# A Helical Minibinder on a DUF371 Protein

The surface this binder covers is made of loops and short stretches of strand, rich in arginine and dotted with acidic side chains. It belongs to a DUF371 domain-containing protein from a Thermoproteota archaeon. The binder has 63 residues and three helices, and meets the target chiefly through the first and third. Nothing here has been measured: every structure and every effect on binding is a prediction.

Target sequence: MRFHSEAAFAVRARGHPNVRARHRTTMEVTRDDYLTERGDCILAIEADAACSDVPDWLREHLRSGGWVLIELEVETEGGGGGEAFSFRARGDPRLTLASDRSIVIRRSSYVDDRTLAVLAEAAAADVPRSMVRALRAGARLTLTVRPLVGGAGAEGDHRNP

Starting binder: SSDEWKALIAQLSLPEAYRLGQQILARIQAAKRAGRRPARDDYFFLDLLIDYLDQNGIEFENQ

A model of the two together, with the target as the first chain:
Amino acid sequence: MRFHSEAAFAVRARGHPNVRARHRTTMEVTRDDYLTERGDCILAIEADAACSDVPDWLREHLRSGGWVLIELEVETEGGGGGEAFSFRARGDPRLTLASDRSIVIRRSSYVDDRTLAVLAEAAAADVPRSMVRALRAGARLTLTVRPLVGGAGAEGDHRNP
Amino acid sequence: SSDEWKALIAQLSLPEAYRLGQQILARIQAAKRAGRRPARDDYFFLDLLIDYLDQNGIEFENQ
């Protein structure tokens, strides 16, 4: 059991009018400063980090095949609270985490240098359309990756408080 | 648009789609070996091919 599952890796990026988020098997955030309508998987651009920026503690967890919680949060331009969407994905020993350009999360098991996690429970097409509309309007996106550790199997998960 | 690419891919047999995916992957890898940034459209098109293959029960292998 690991007590430090609160550790998180966060990436900040911004939306773009060409965000479509229709890709059924992947989602991506990118350092690129442009987006065409061909980028069906891209949720946000001008990311402040990519796979190569993943810290050693998370890199080790991912390369061991550990599971992670992925959380997307958008901040609407109208003020008020943001929207969030989360899902699980898994690391893989084949991950290189070498891309200095992008982070890709995949429902499939395919791995390339952009891939952070595989066997994801969601892809771009699963992101709530309200969040996609906010991203098309230029909302900021935060993508957070947290390791899921053996504490999930501990007793007490049914505690009410 | 990606819709045009999806239409093109839907006309491919599964062996044709797999072969094209390998060609695009090879182009991406060659760019990286040469110190060049691979084309974004190559990544986008490859991802659509992988999706098509997966929907038909075929796992695309990174070789």
């Amino acid at each position: 059991m690991r007590f430090h599952s609160e550790a998180a890796f966060a990436v900040r990026a911004r939306g773009h009018p060409n965000v479509r988020a229709r890709h059924r098997t992947t989602m991506e955030v990118t350092r690129d400063d442009y987006l065409t309508e061909r980028g069906d998987c891209i949720l946000a651009i001008e990311a402040d980090a990519a796979c190569s920026d993943v810290p050693d503690w998370l890199r080790e967890h991912l390369r061991s095949g550990g599971w992670v919680l992925i959380e997307l949060e958008v901040e609407t331009e109208g003020g008020g609270g943001g929207e969030a969407f989360s899902f699980r994905a898994r690391g893989d020993p084949r991950l290189t985490l070498a891309s200095d350009r992008s982070i890709v999360i995949r429902r499939s098991s395919y791995v390339d240098d952009r891939t952070l996690a595989v066997l994801a429970e969601a892809a771009a097409a699963d992101v709530p359309r309200s969040m996609v509309r906010a991203l098309r309007a230029g909302a900021r996106l935060t993508l957070t990756v947290r390791p899921l550790v053996g504490g999930a199997g501990a007793e007490g998960d049914h505690r009410n408080p | 648009s990606s819709d045009e690419w999806k239409a093109l891919i839907a006309q491919l047999s599964l062996p044709e789609a797999y072969r094209l995916g390998q060609q695009i992957l090879a182009r991406i890898q060659a760019a990286k070996r040469a110190g060049r940034r691979p084309a974004r459209d190559d990544y986008f098109f490859l991802d659509l091919l992988i999706d098509y293959l997966d929907q038909n029960g075929i796992e695309f292998e990174n070789q």

All changes are in the binder. Each mutant is built on the best design so far, the incumbent, and compared with it.

## Helix 1 and the surrounding contacts

Changing lysine 6 to arginine gives a mutant predicted to bind more tightly than the starting design. Both residues form a salt bridge from helix 1 to the target's Asp40, and the binder's Asp47 now adds a backbone hydrogen bond to the target's His23. Arginine's flat guanidinium group may hold the carboxylate in a better geometry. This mutant becomes the incumbent.

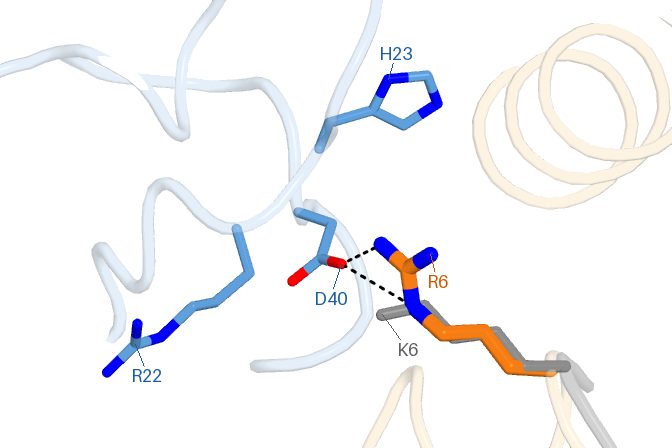
Lysine 6 to arginine beside the target's Arg22, His23 and Asp40, with the old side chain gray, the new one orange and target residues blue. Throughout, dashed lines are the polar contacts of just the one model drawn; the text goes by what most predictions agree on, which may be fewer bonds.

The binder bearing serine 2 to alanine, aspartate 47 to glutamate and aspartate 54 to histidine is predicted to engage the target more tightly than the incumbent does. Ala2 trades a hydrogen bond to the target's Asp40 for packing against that residue and Arg38. In helix 3, the longer Glu47 keeps the salt bridges to the target's Arg106 and Arg114 and adds a hydrogen bond to Thr26, while its like-charged neighbour on the target shifts from Glu28 to Asp112. His54 rests on the target's Thr25 and Ser108, which aspartate only grazed. No single change can be credited, and all three are carried forward.

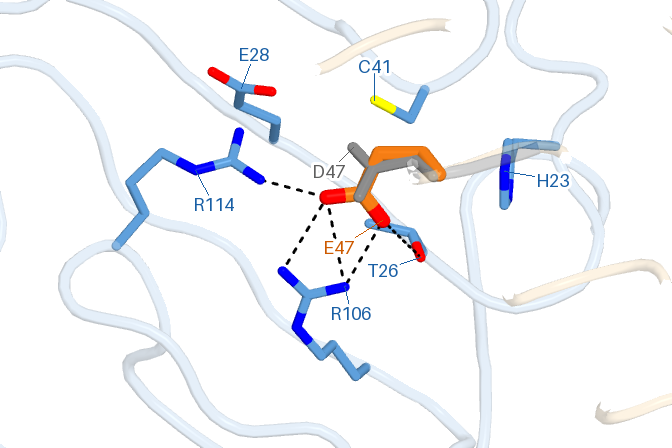
Aspartate 47 to glutamate among the target's His23, Thr26, Glu28, Cys41, Arg106 and Arg114.

Introducing tryptophan 5 to phenylalanine and leucine 25 to glutamine leaves predicted affinity about where it was. Either aromatic ring lies against the target's Arg38. Gln25, in helix 2, hydrogen-bonds to the target's Tyr110, which leucine scarcely reached. The changes may be individually neutral or may cancel, and neither is kept.

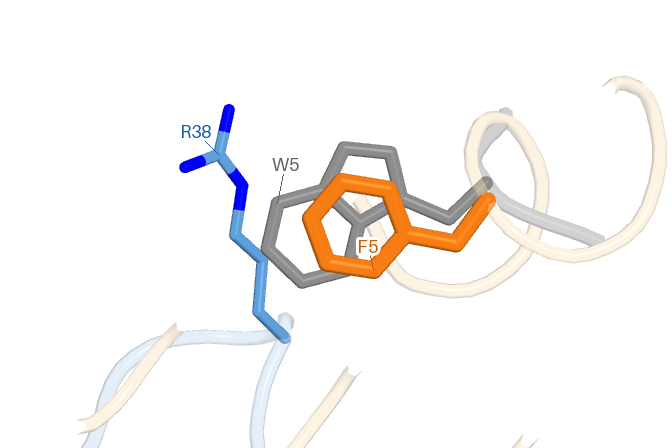
Tryptophan 5 to phenylalanine beside the target's Arg38.

In the alanine 2 to asparagine mutant, modelled recognition of the target is about equal to the incumbent's. Asparagine preserves the packing and adds hydrogen bonds to the target's Asp40 and the backbone of Arg38, but the binder's Asp51 loses one to the target's Thr25. New bonds at an exposed helix end may do little more than replace bonds to water. Ala2 stays.

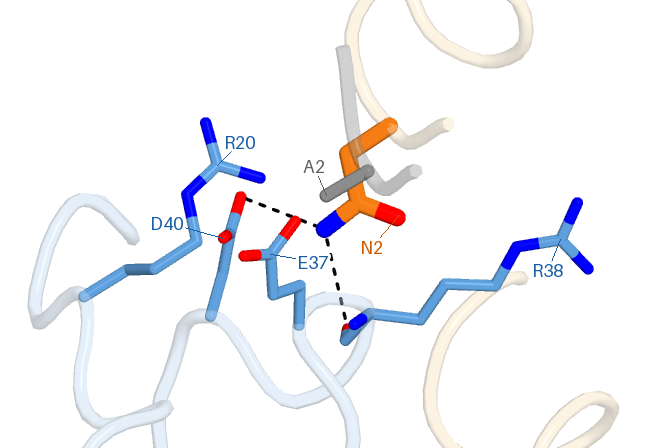
Alanine 2 to asparagine with the target's Arg20, Glu37, Arg38 and Asp40.

## The face of helix 3

As a variant of the incumbent, arginine 40 to leucine is predicted to be a far weaker binder. Arg40, early in helix 3, forms salt bridges with the target's Glu28 and Asp32 and leans on Tyr34. Leucine has neither the charge nor the reach for these acids, which probably explains why no reliable bound arrangement emerges. Arg40 is retained.

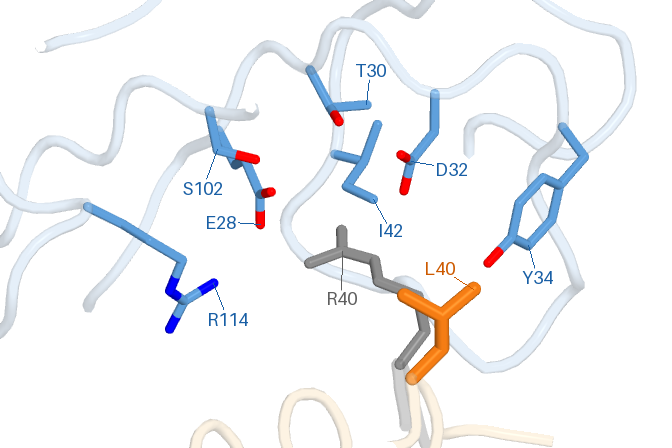
Arginine 40 to leucine, overlaid on the incumbent's pose, near the target's Glu28, Thr30, Asp32, Tyr34 and Arg114.

Against the incumbent, tyrosine 43 to lysine likely loses on binding, and by a wide margin. The tyrosine packs against the target's Arg114, whereas the lysine mutant cannot be placed on the target with confidence. A positive charge beside that arginine is a plausible cause. The change is dropped.

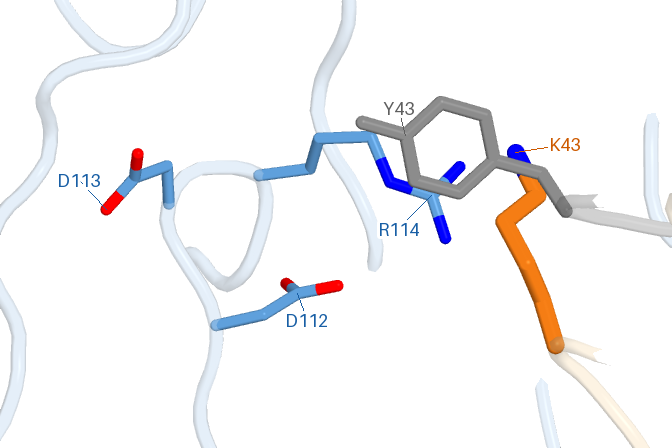
Tyrosine 43 to lysine near the target's Asp112, Asp113 and Arg114.

Changing leucine 48 to phenylalanine gives a mutant expected to be tighter than the incumbent. Leucine only brushes the target's His23, while the larger ring packs against both His23 and Asp40, apparently filling spare room. Elsewhere the binder's Ala2 loses its packing on the target's Arg38, and the binder's Arg37 exchanges a salt bridge with the target's Asp32 for packing on Arg101. Phe48 joins the incumbent.

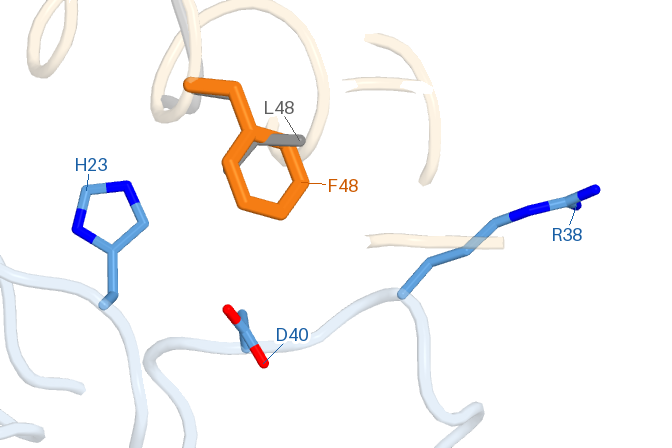
Leucine 48 to phenylalanine with the target's His23, Arg38 and Asp40.

The binder bearing arginine 40 to alanine and isoleucine 50 to valine is predicted to engage the target far less tightly than the incumbent does. No dependable pose is found. Alanine removes the charge that paired with the target's Glu28 and Asp32, and valine shortens a side chain that rested on its Tyr110. The leucine mutant suggests that losing Arg40 could suffice, so the effect of Val50 is unknown. Both changes are discarded.

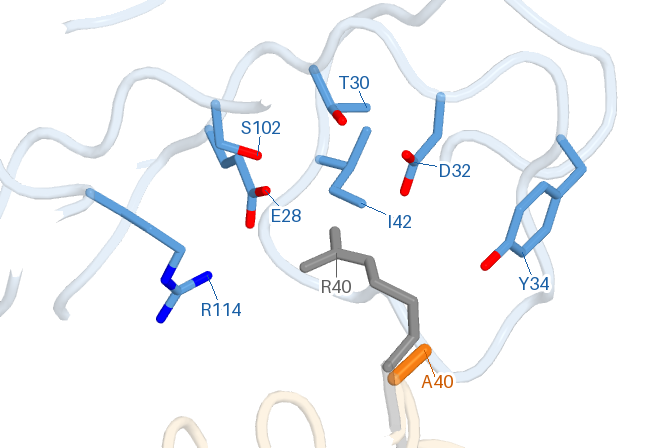
Arginine 40 to alanine, superposed on the incumbent's pose, near the target's Glu28, Thr30, Asp32, Tyr34 and Arg114.

## The chain ends and the rim

Introducing aspartate 3 to leucine keeps predicted affinity roughly unchanged. The salt bridge from helix 1 to the target's Arg20 gives way to a glancing contact, and the binder's Arg6 no longer lies close to that same positive charge. The bridge may be worth little, or eased repulsion may offset its loss. Asp3 stays.

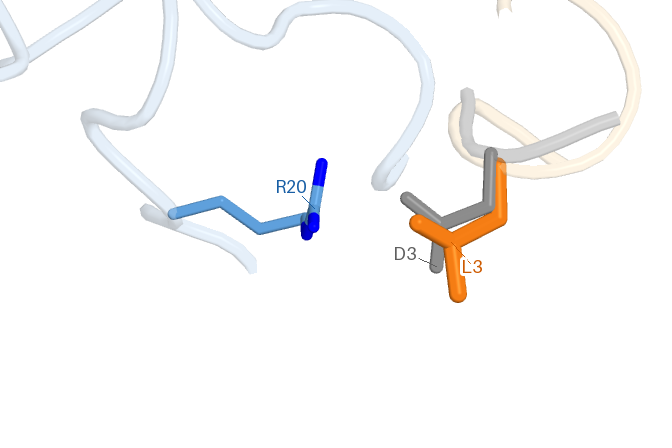
Aspartate 3 to leucine beside the target's Arg20.

In the glutamine 29 to asparagine mutant, computed recognition is essentially that of the incumbent. Neither amide makes a lasting contact with the target from this position in helix 2, so a neutral result is unsurprising. The incumbent stands.

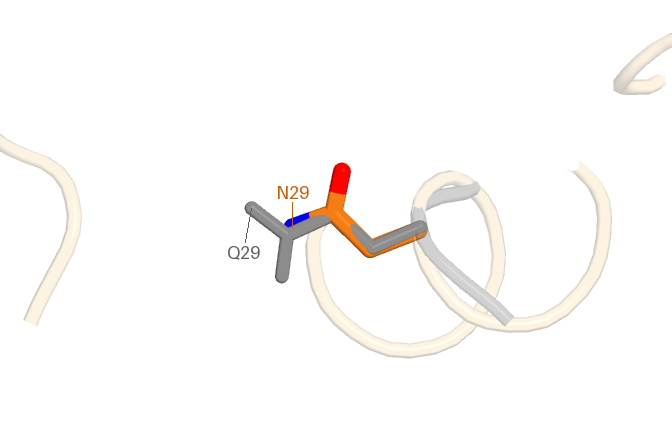
Glutamine 29 to asparagine, with no target residue near enough to draw.

As a variant of the incumbent, serine 1 to threonine is predicted to be a weaker binder. The amino-terminal serine lightly touches the target's Glu37 and Arg38, and threonine only Arg38. Such faint contacts do not explain the loss. Ser1 is kept.

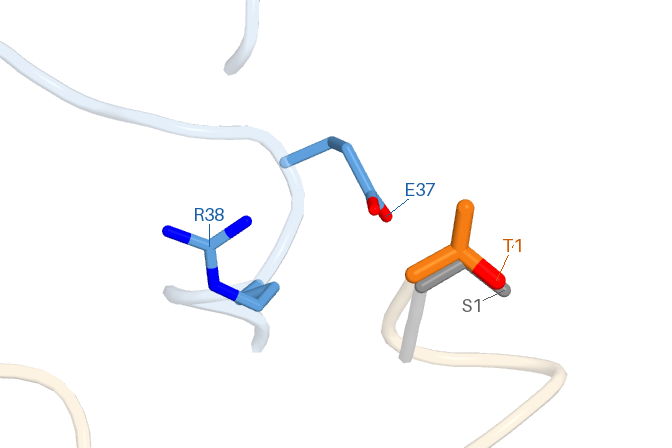
Serine 1 to threonine with the target's Glu37 and Arg38.

Against the incumbent, the combination of serine 1 to threonine, asparagine 56 to arginine and glutamate 59 to lysine likely loses on binding. Thr1 skims the target's Glu37 and Arg38, and position 56, late in helix 3, has no steady partner before or after. In the binder's tail, Glu59 hydrogen-bonds to the side chain and backbone of the target's Ser109, bonds that lysine gives up. That may hurt, but Thr1 is unfavourable by itself, so the blame cannot be apportioned. None is adopted.

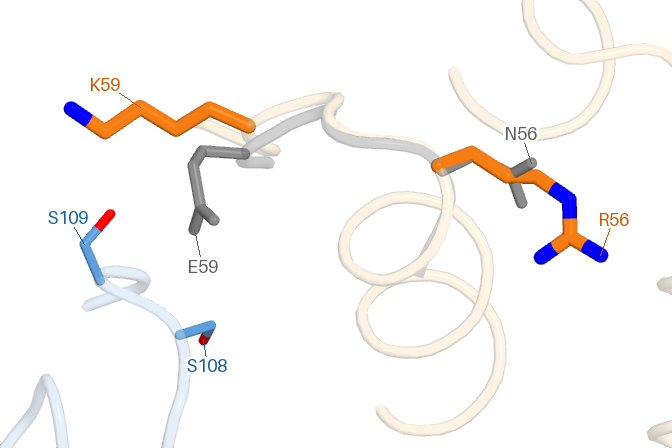
Glutamate 59 to lysine and asparagine 56 to arginine, with the target's Ser108 and Ser109.

Changing aspartate 3 to asparagine gives a mutant probably indistinguishable from the incumbent in binding. A neutral hydrogen bond to the target's Arg20 replaces the salt bridge. Together with the leucine mutant, this suggests that position 3 needs no charge. The incumbent is unchanged.

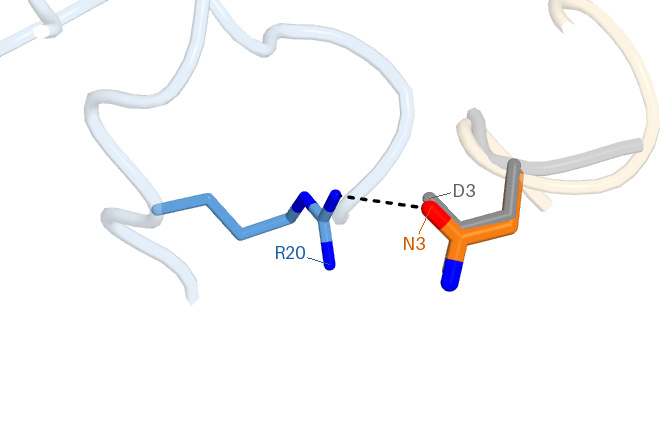
Aspartate 3 to asparagine beside the target's Arg20.

## Helix 3 and the target's arginines

The binder bearing glutamine 29 to asparagine and tyrosine 43 to glutamate is predicted to engage the target more tightly than the incumbent does. Asn29 still has no steady partner and was neutral alone, which points to Glu43. Like tyrosine, glutamate packs on the target's Arg114, but it also forms a salt bridge with Arg101. The binder's Arg40 gains a hydrogen bond to the target's Thr30, though it now sits near Arg101 as well. A positively charged pocket would explain why glutamate suits this position and lysine does not. Both changes enter the incumbent.

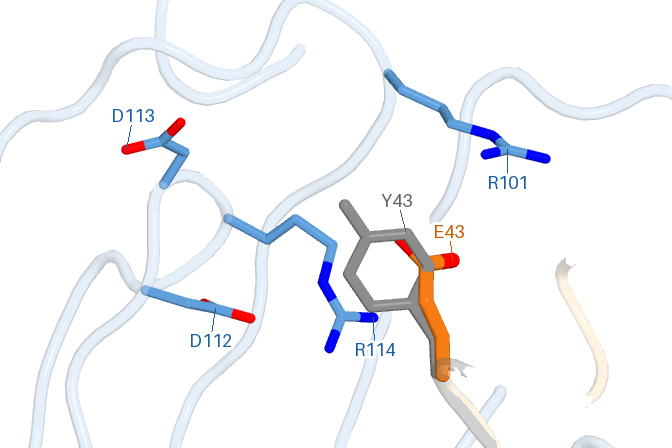
Tyrosine 43 to glutamate with the target's Arg101, Asp112, Asp113 and Arg114.

Introducing aspartate 41 to alanine sharply lowers predicted affinity. Asp41 forms a salt bridge with the target's Arg38, whereas alanine makes no lasting contact. The losses spread along helix 3: the binder's Arg40 lets go of the target's Thr30, and its Asp51 and Gln55 lose their contacts with the target's Arg24. The bridge therefore seems to help seat the whole helix, and Asp41 stays.

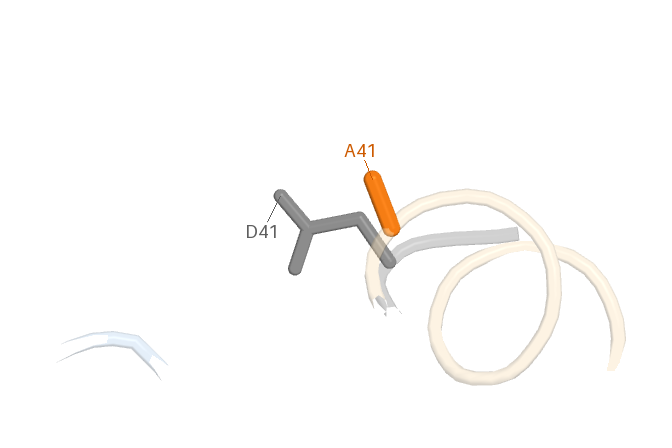
Aspartate 41 to alanine, with the earlier binder overlaid on the mutant's pose and no target residue close enough to show.

In the mutant combining glutamate 43 to threonine, phenylalanine 44 to arginine and aspartate 51 to alanine, predicted recognition is far poorer than in the incumbent. No trustworthy pose remains. The changes remove the acids that paired with the target's Arg101 and Arg24, and put a positive charge where a ring lay on its Arg38, Gly39 and Ile42. Any of these could be costly, and their effects cannot be separated. All three are rejected.

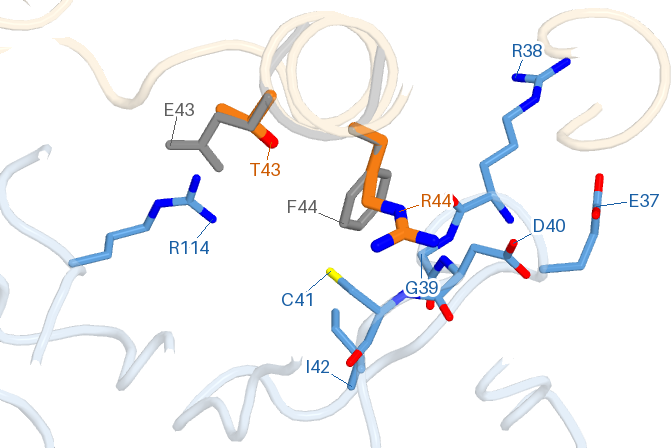
Phenylalanine 44 to arginine and glutamate 43 to threonine, laid onto the incumbent's pose, near the target's Arg38, Gly39, Ile42 and Arg114.

## The whole interface

The best design is the mutant that introduced Asn29 and Glu43, which also carries Ala2, Arg6, Glu47, Phe48 and His54. Its interface is modelled with confidence, and it is predicted to bind far better than the starting design.

Final binder: SADEWRALIAQLSLPEAYRLGQQILARINAAKRAGRRPARDDEFFLEFLIDYLHQNGIEFENQ

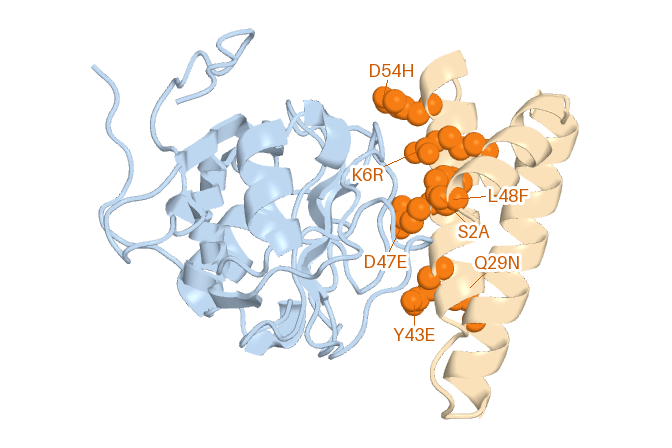
The final complex, with the target pale blue, the binder pale orange and side chains that differ from the start as orange spheres.

The predictions favour a third helix whose charges complement the target's. The clearest needs are arginine at binder position 40, facing the target's Glu28 and Asp32, and aspartate at 41, facing its Arg38. Glutamate at 43 is favoured for the target's Arg101, phenylalanine at 48 for its His23 and Asp40, and arginine at 6 for that same Asp40.

The favoured design also sets Glu47 against the target's Arg106 and Arg114, Asp51 against Arg24, Phe44 on the Arg38 loop, Ile50 on Tyr110, His54 on Thr25 and Ser108, and Glu59 on Ser109, although none of these binder residues is tested alone. Binder positions 2, 3 and 29 appear tolerant. The predictions argue against a nonpolar residue at 40, alanine at 41, lysine at 43 and, for reasons the contacts leave unclear, threonine at 1.